# A nanobody on the strands of a DUF5675 protein

A patch of β-strands and adjoining loops, where arginines lie among hydrophobic side chains, is the surface this nanobody covers on a DUF5675 domain-containing protein from Bacteroidales.

Target sequence: MRLTLVRTYRQGGYTSGVLFAGEEMMAHTLEPPWRNLRMERKVKGQTAIPEGIYRVVLAPSTRFGRKMPRLLDVPGFKAILMHWGNTVADTQGCILVGRRDKNGTLRASRRTFEKLYQRLRQAEEAEDSVRLIVQ

Starting nanobody: QVQLVETGGGLVQPGGSLKLSCAASGSIFRIIEVGWYRQAPGKQRELVATMISSGGPYSEDSVKGRFTISRDNAKNTVYLQMNSLKPEDTAVYYCNAFIYQSGVRDYWGQGTQVTVSS

Predicted structure:
Amino acid sequence: MRLTLVRTYRQGGYTSGVLFAGEEMMAHTLEPPWRNLRMERKVKGQTAIPEGIYRVVLAPSTRFGRKMPRLLDVPGFKAILMHWGNTVADTQGCILVGRRDKNGTLRASRRTFEKLYQRLRQAEEAEDSVRLIVQ
Amino acid sequence: QVQLVETGGGLVQPGGSLKLSCAASGSIFRIIEVGWYRQAPGKQRELVATMISSGGPYSEDSVKGRFTISRDNAKNTVYLQMNSLKPEDTAVYYCNAFIYQSGVRDYWGQGTQVTVSS
Repeated sequence: MRLTLVRTYRQGGYTSGVLFAGEEMMAHTLEPPWRNLRMERKVKGQTAIPEGIYRVVLAPSTRFGRKMPRLLDVPGFKAILMHWGNTVADTQGCILVGRRDKNGTLRASRRTFEKLYQRLRQAEEAEDSVRLIVQ
Repeated sequence: QVQLVETGGGLVQPGGSLKLSCAASGSIFRIIEVGWYRQAPGKQRELVATMISSGGPYSEDSVKGRFTISRDNAKNTVYLQMNSLKPEDTAVYYCNAFIYQSGVRDYWGQGTQVTVSS
């Protein structure tokens, strides 16, 4: 299964994007501010993850009390999840999913997340490995 | 439109090597990911190895250490170096380009046959 995060806005205090599953649009996304990590240092809790291809697994999260989509082997980051949230204050590096409400905010994030989660469950049951392309 | 042409397939003995090439041509696009898939008879097409424009390679565990994806941007060409070939690597190998415009879209080559047999 191929997930693709296309970042469409990288200015100011947040990063916005669109998440695709194959060719299907699944969600809008929100992340911390984007930084060119080749040229500057990461700011803890204030930095979007680097571009790359990451394997995604459903793994237990003590924070959420359930299995959550986790990105593996993110350089310089730990415990990066995809989860619900409405504003950039709800993330320190994780990818928030939802429907774009205003610039820099999401709505219906839990409902949007549960749709994504069911697609990831289906991929896991089919033994179809999941990769996320982050642009 | 994007056109992809694979070359370099053929018959090889177990333990041998091949280098596949995929030449890309067509209109300017934002390429998200390029790479290689394969399909054995009676099986679904499966991912082999891909990379993004920033150079981050990704490969499946079944080919790690044996297959290496690379890119020559000057020639708009992506390569798959295949070493230590096994009979289970026998398949049609397809070049893929995944492109963003107003949405996302896959482009596929016609495929090249790789046969590993004594």

Every structure here is a prediction, and every outcome is computed from its interface rather than measured. Residues are numbered sequentially along each chain, without an antibody scheme. Each variant is made from the baseline, the best design so far, and compared with it.

## CDR1 and CDR3

What does I32->Y do in CDR1? It scores far below the baseline. Isoleucine rests against target T4, I133 and Q135, and its backbone hydrogen-bonds to Q135. With tyrosine the nanobody has no reliable placement, perhaps because the ring is too bulky.

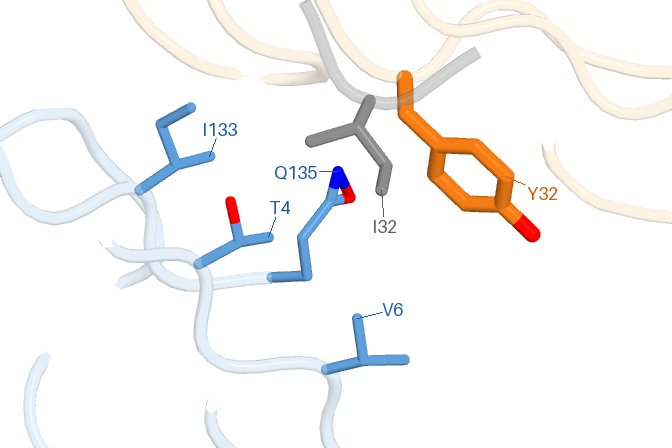
I32->Y overlaid on the earlier pose, with the old side chain gray, the new one orange, and target T4, V6, I133 and Q135 blue. Dashes in these pictures mark polar contacts in a single prediction; the text counts only contacts that most of the models share.

How about Y100->L/R105->P in CDR3? This variant ranks higher and becomes the baseline. Tyrosine lay against target V6, whereas leucine meets F20; position 105 only grazes target E23 either way. Binder G103 gains a backbone hydrogen bond to E23, and binder R30 no longer sits near the like-charged target R10. These changes may outweigh some lost contacts at binder I32, though neither edit can be credited alone.

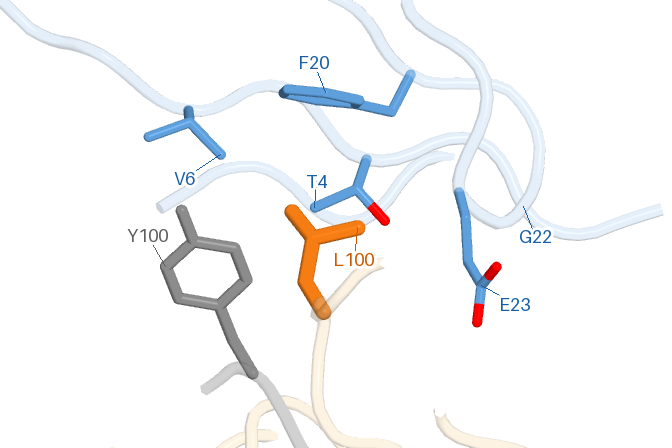
Y100->L near target V6 and F20, with the old binder overlaid on the new pose.

What follows from L100->Y/Q101->Y? The pair is predicted to be very harmful. Leucine touched target F20 and glutamine brushed E23, but now no dependable pose emerges. The starting design accommodated Y100, so suspicion falls on Y101 or the combination.

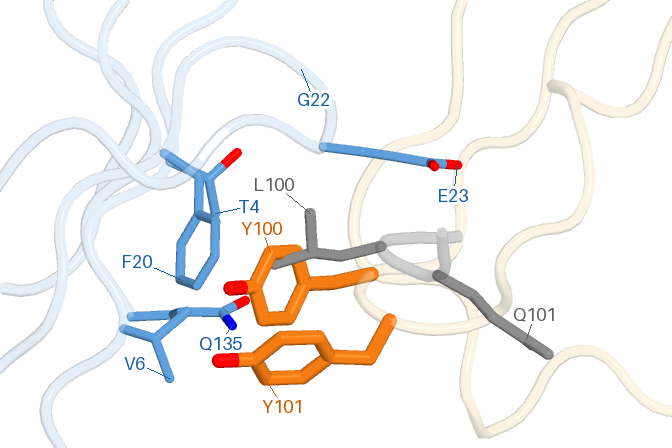
L100->Y/Q101->Y beside target V6, F20 and E23.

Back in CDR1, where does E33->Y rank? It ranks far lower. Glutamate forms salt bridges with target R2 and R131 and leans on I133. Tyrosine cannot supply that charge, which may be why the placement becomes uncertain.

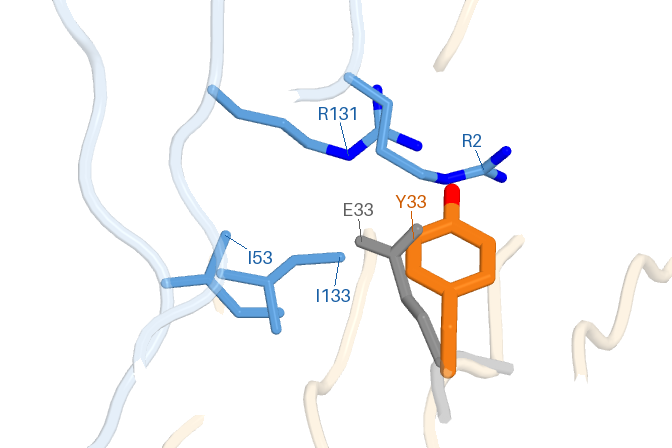
E33->Y overlaid on the earlier pose, among target R2, R131 and I133.

## CDR2 and the other loops

What happens with G56->Q/P105->K? The modelled interaction gets stronger, and both edits carry forward. In CDR2, glycine scarcely reached target I53; glutamine lies against G52 and I53 and hydrogen-bonds to the I53 backbone. Position 105 stays peripheral. The new grip is a plausible cause, though it is not isolated. Elsewhere, binder I32, I52 and F98 gain packing, while losses include the bridge from binder E33 to target R2 and binder L100's contact with target F20.

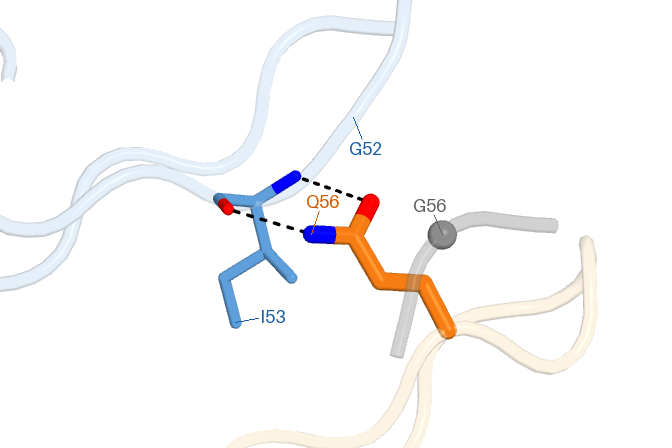
G56->Q beside target G52 and I53.

How does I32->T/F98->W fare? It is predicted to weaken binding greatly. Isoleucine covered target T4, I133 and Q135, while the CDR3 phenylalanine covered R2, T4 and G22. Neither replacement holds a stable contact, the pose shifts, and binder D106 loses its salt bridge to target R2. Either edit could be responsible.

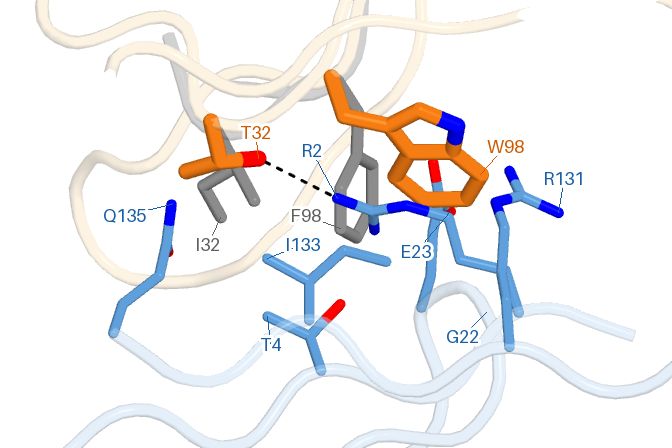
I32->T/F98->W with target R2, T4, G22, I133 and Q135.

And Y58->D/L100->F? This variant scores far below the baseline and has no trustworthy pose. Leucine 100 was only skimming target V6, but the CDR2 tyrosine lay against target I53 and R131 and hydrogen-bonded to R55. Aspartate's charge suits arginines, yet its short side chain probably cannot replace the ring. The effect of F100 cannot be separated.

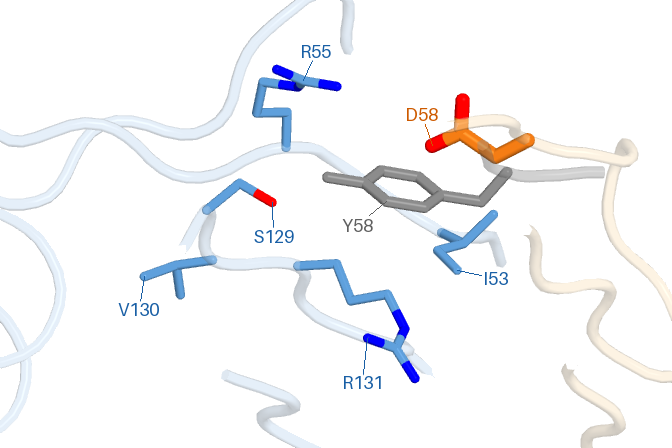
Y58->D overlaid on the earlier pose, near target I53, R55 and R131.

What does S54->N do in CDR2? It is predicted to be harmless, ranking about level, and serine stays. Serine has no lasting contact and asparagine only just reaches target E51, so little seems to be at stake.

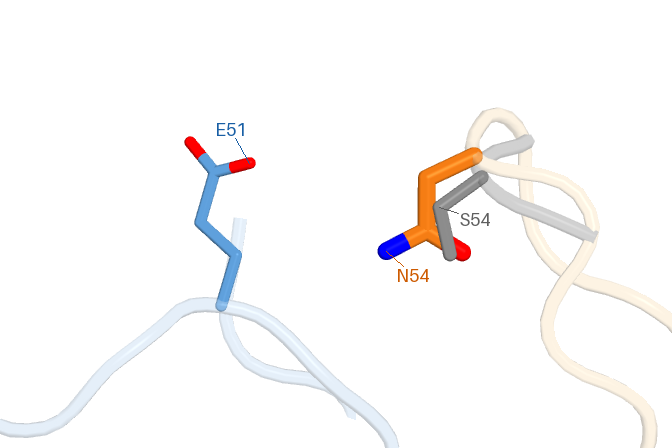
S54->N near target E51.

Where does T50->P/Y58->V land? It ranks far lower. Threonine lightly touched target I53 and R131, which the tyrosine also covered, and the variant cannot be placed with confidence. Proline may distort the CDR2 backbone, valine may be too short to replace the ring, or both.

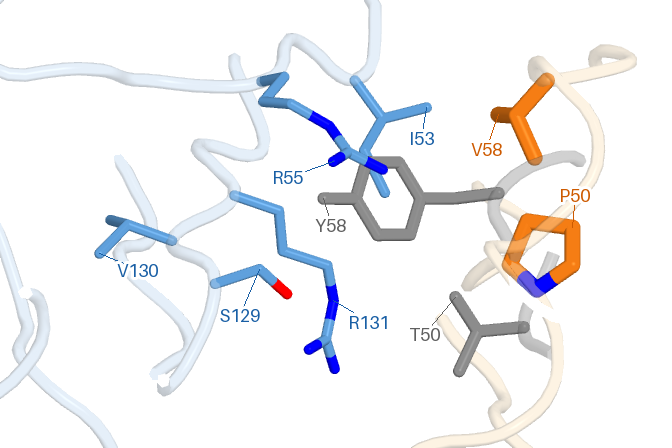
T50->P/Y58->V overlaid on the earlier pose, with target I53, R55 and R131.

## CDR3 along the target's G22–E23 loop

What comes of V104->P? It is predicted to be helpful and joins the baseline. Valine touched target F20 and E23, while proline keeps only F20. Binder E33 regains its bridge to target R2, and binder F98 leaves target T4. Proline's rigid ring may hold the loop in a favorable shape.

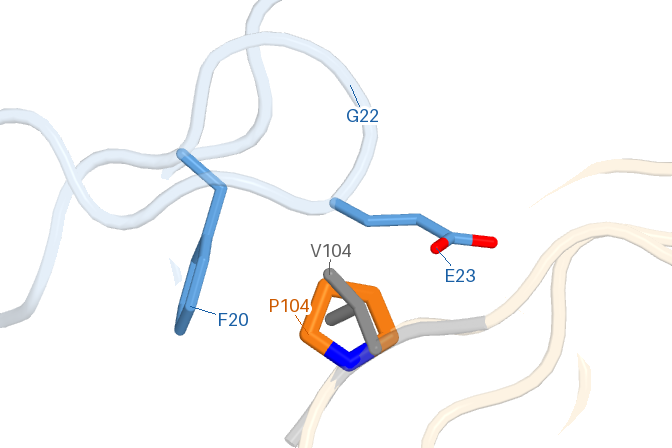
V104->P beside target F20, G22 and E23.

How does K105->Y/D106->I compare? The modelled interaction gets much weaker. Position 105 still only brushes target E23. Isoleucine at 106 keeps the backbone hydrogen bond to E23, removes a like-charge pairing with it, and nestles against G22 and E23, but it gives up the salt bridge to target R2. Binder N96 gains a hydrogen bond to R2, apparently too little compensation, and binder I32 and Q56 lose contacts.

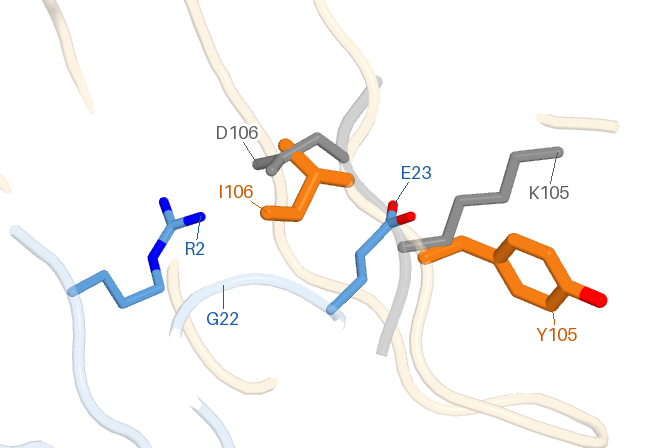
K105->Y/D106->I with target R2, G22 and E23.

What about P57->T/F98->Y? It scores about the same, and the baseline stands. Position 57 in CDR2 remains at the fringe of target I53. Tyrosine keeps the ring against target R2 and G22 and adds hydrogen bonds to T4 and the G22 backbone. The contacts do not explain why this brings no gain.

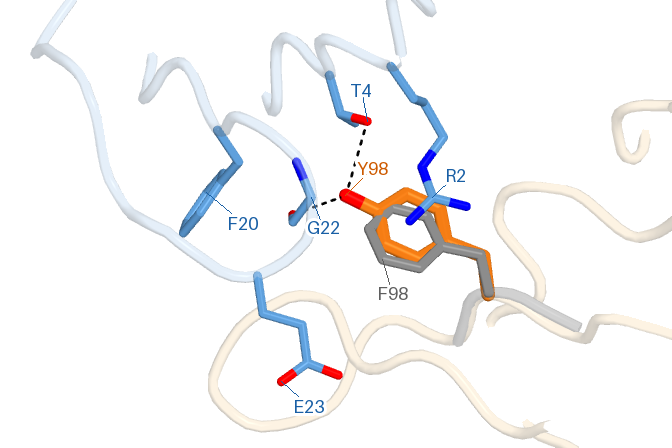
F98->Y among target R2, T4 and G22.

## Around the target's arginines

What is the effect of Y58->R/F98->M? It is predicted to be very harmful. Methionine preserves the contacts with target R2 and G22. Tyrosine spanned target I53, R55 and R131, but arginine retains only I53, possibly repelled by the positive pair. Binder Q56 also lets go of I53, and binder D61 loses its salt bridge to R55.

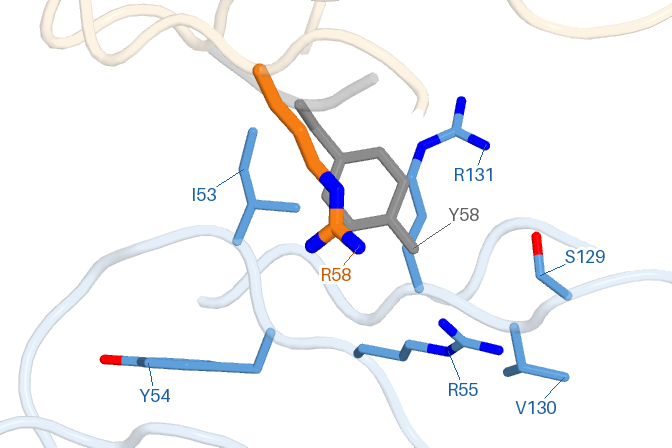
Y58->R near target I53, R55 and R131.

How does E33->V/Q56->P turn out? It scores far below the baseline. Valine still meets target I133 but cannot bridge to R2 or R131. Proline loses glutamine's packing on target G52 and I53, along with the hydrogen bond. Both losses probably matter.

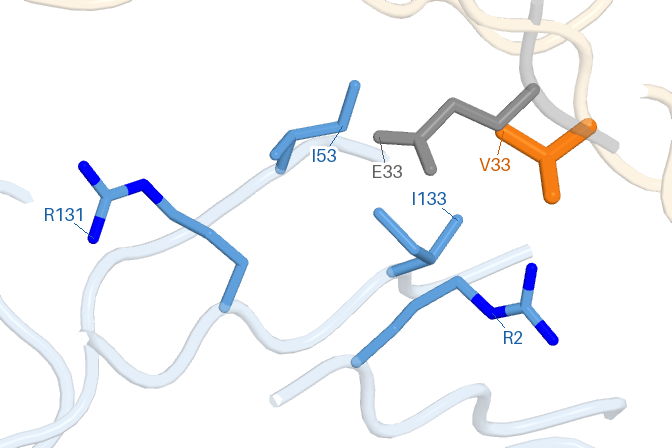
E33->V among target R2, R131 and I133.

What do the edits Y58->W/D106->Y bring? They are predicted to weaken binding sharply. The old side chains covered target I53, R55 and R131 and bridged to R2, respectively; the variant finds no convincing pose. Added bulk, lost charge or both could account for it.

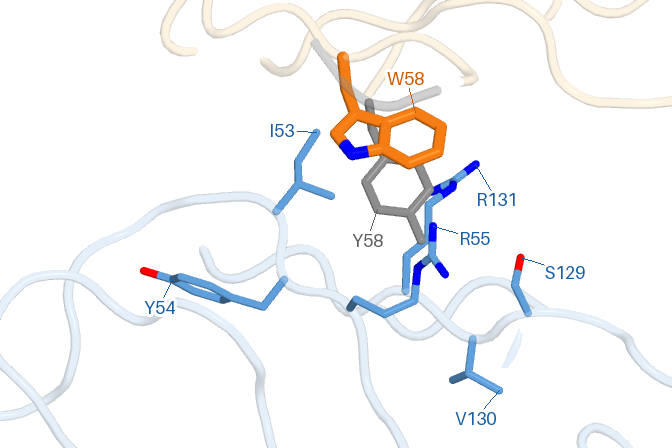
Y58->W beside target I53, R55 and R131.

And where does P104->L/D106->T fall? It ranks lower and is not kept. Leucine, like proline, rests on target F20. Threonine keeps the backbone hydrogen bond to target E23 and adds another to it, but the bridge to target R2 disappears. Binder N96 again hydrogen-bonds to R2, seemingly a poor substitute for charge.

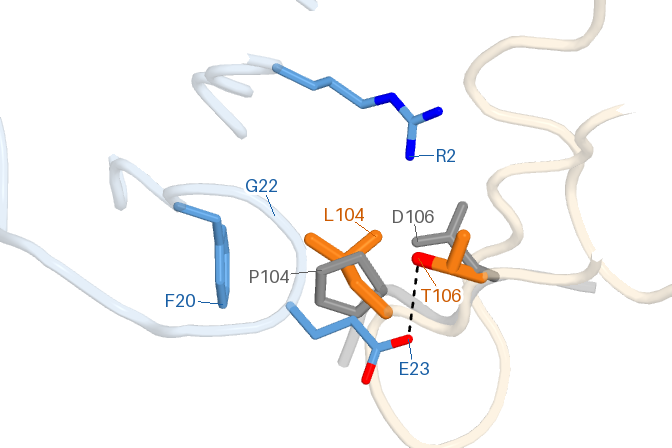
P104->L/D106->T with target R2, F20 and E23.

## The whole interface

The best design carries G56->Q/Y100->L/V104->P/R105->K. It ranks far above the start, and its interface is predicted with confidence.

Final nanobody: QVQLVETGGGLVQPGGSLKLSCAASGSIFRIIEVGWYRQAPGKQRELVATMISSGQPYSEDSVKGRFTISRDNAKNTVYLQMNSLKPEDTAVYYCNAFILQSGPKDYWGQGTQVTVSS

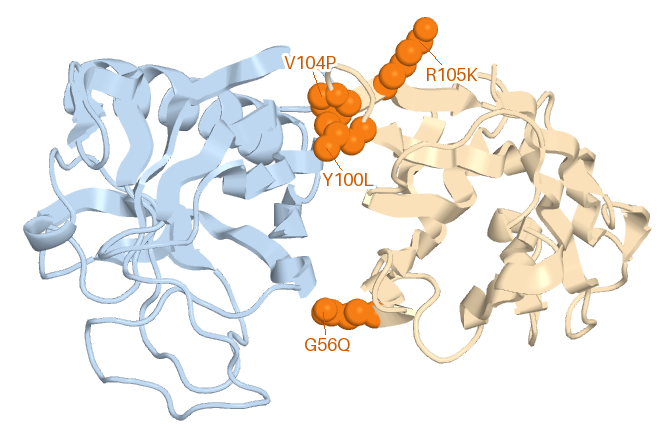
The final complex, with the target pale blue, the binder pale orange, and side chains that differ from the start as orange spheres.

So what does this target want? The predictions favor acidic side chains facing its arginines: binder E33 at target R2 and R131, binder D106 at R2, and binder D61 at R55. Every variant that replaces E33 or D106 ranks lower, although most carry a second edit.

They also favor close packing around those charges. On the binder, that means isoleucine at 32, tyrosine at 58, and phenylalanine or tyrosine at 98. Glutamine at 56 reaches the backbone of target I53, and proline at 104 suits target F20. Binder Y37 and L47 meet target R131, and binder I52 meets target G52, I53 and I133, though these three are never varied.

The predictions argue against removing those acids, putting tyrosine at 32, or replacing Y58, with the caution that Y58 is only ever changed alongside another residue.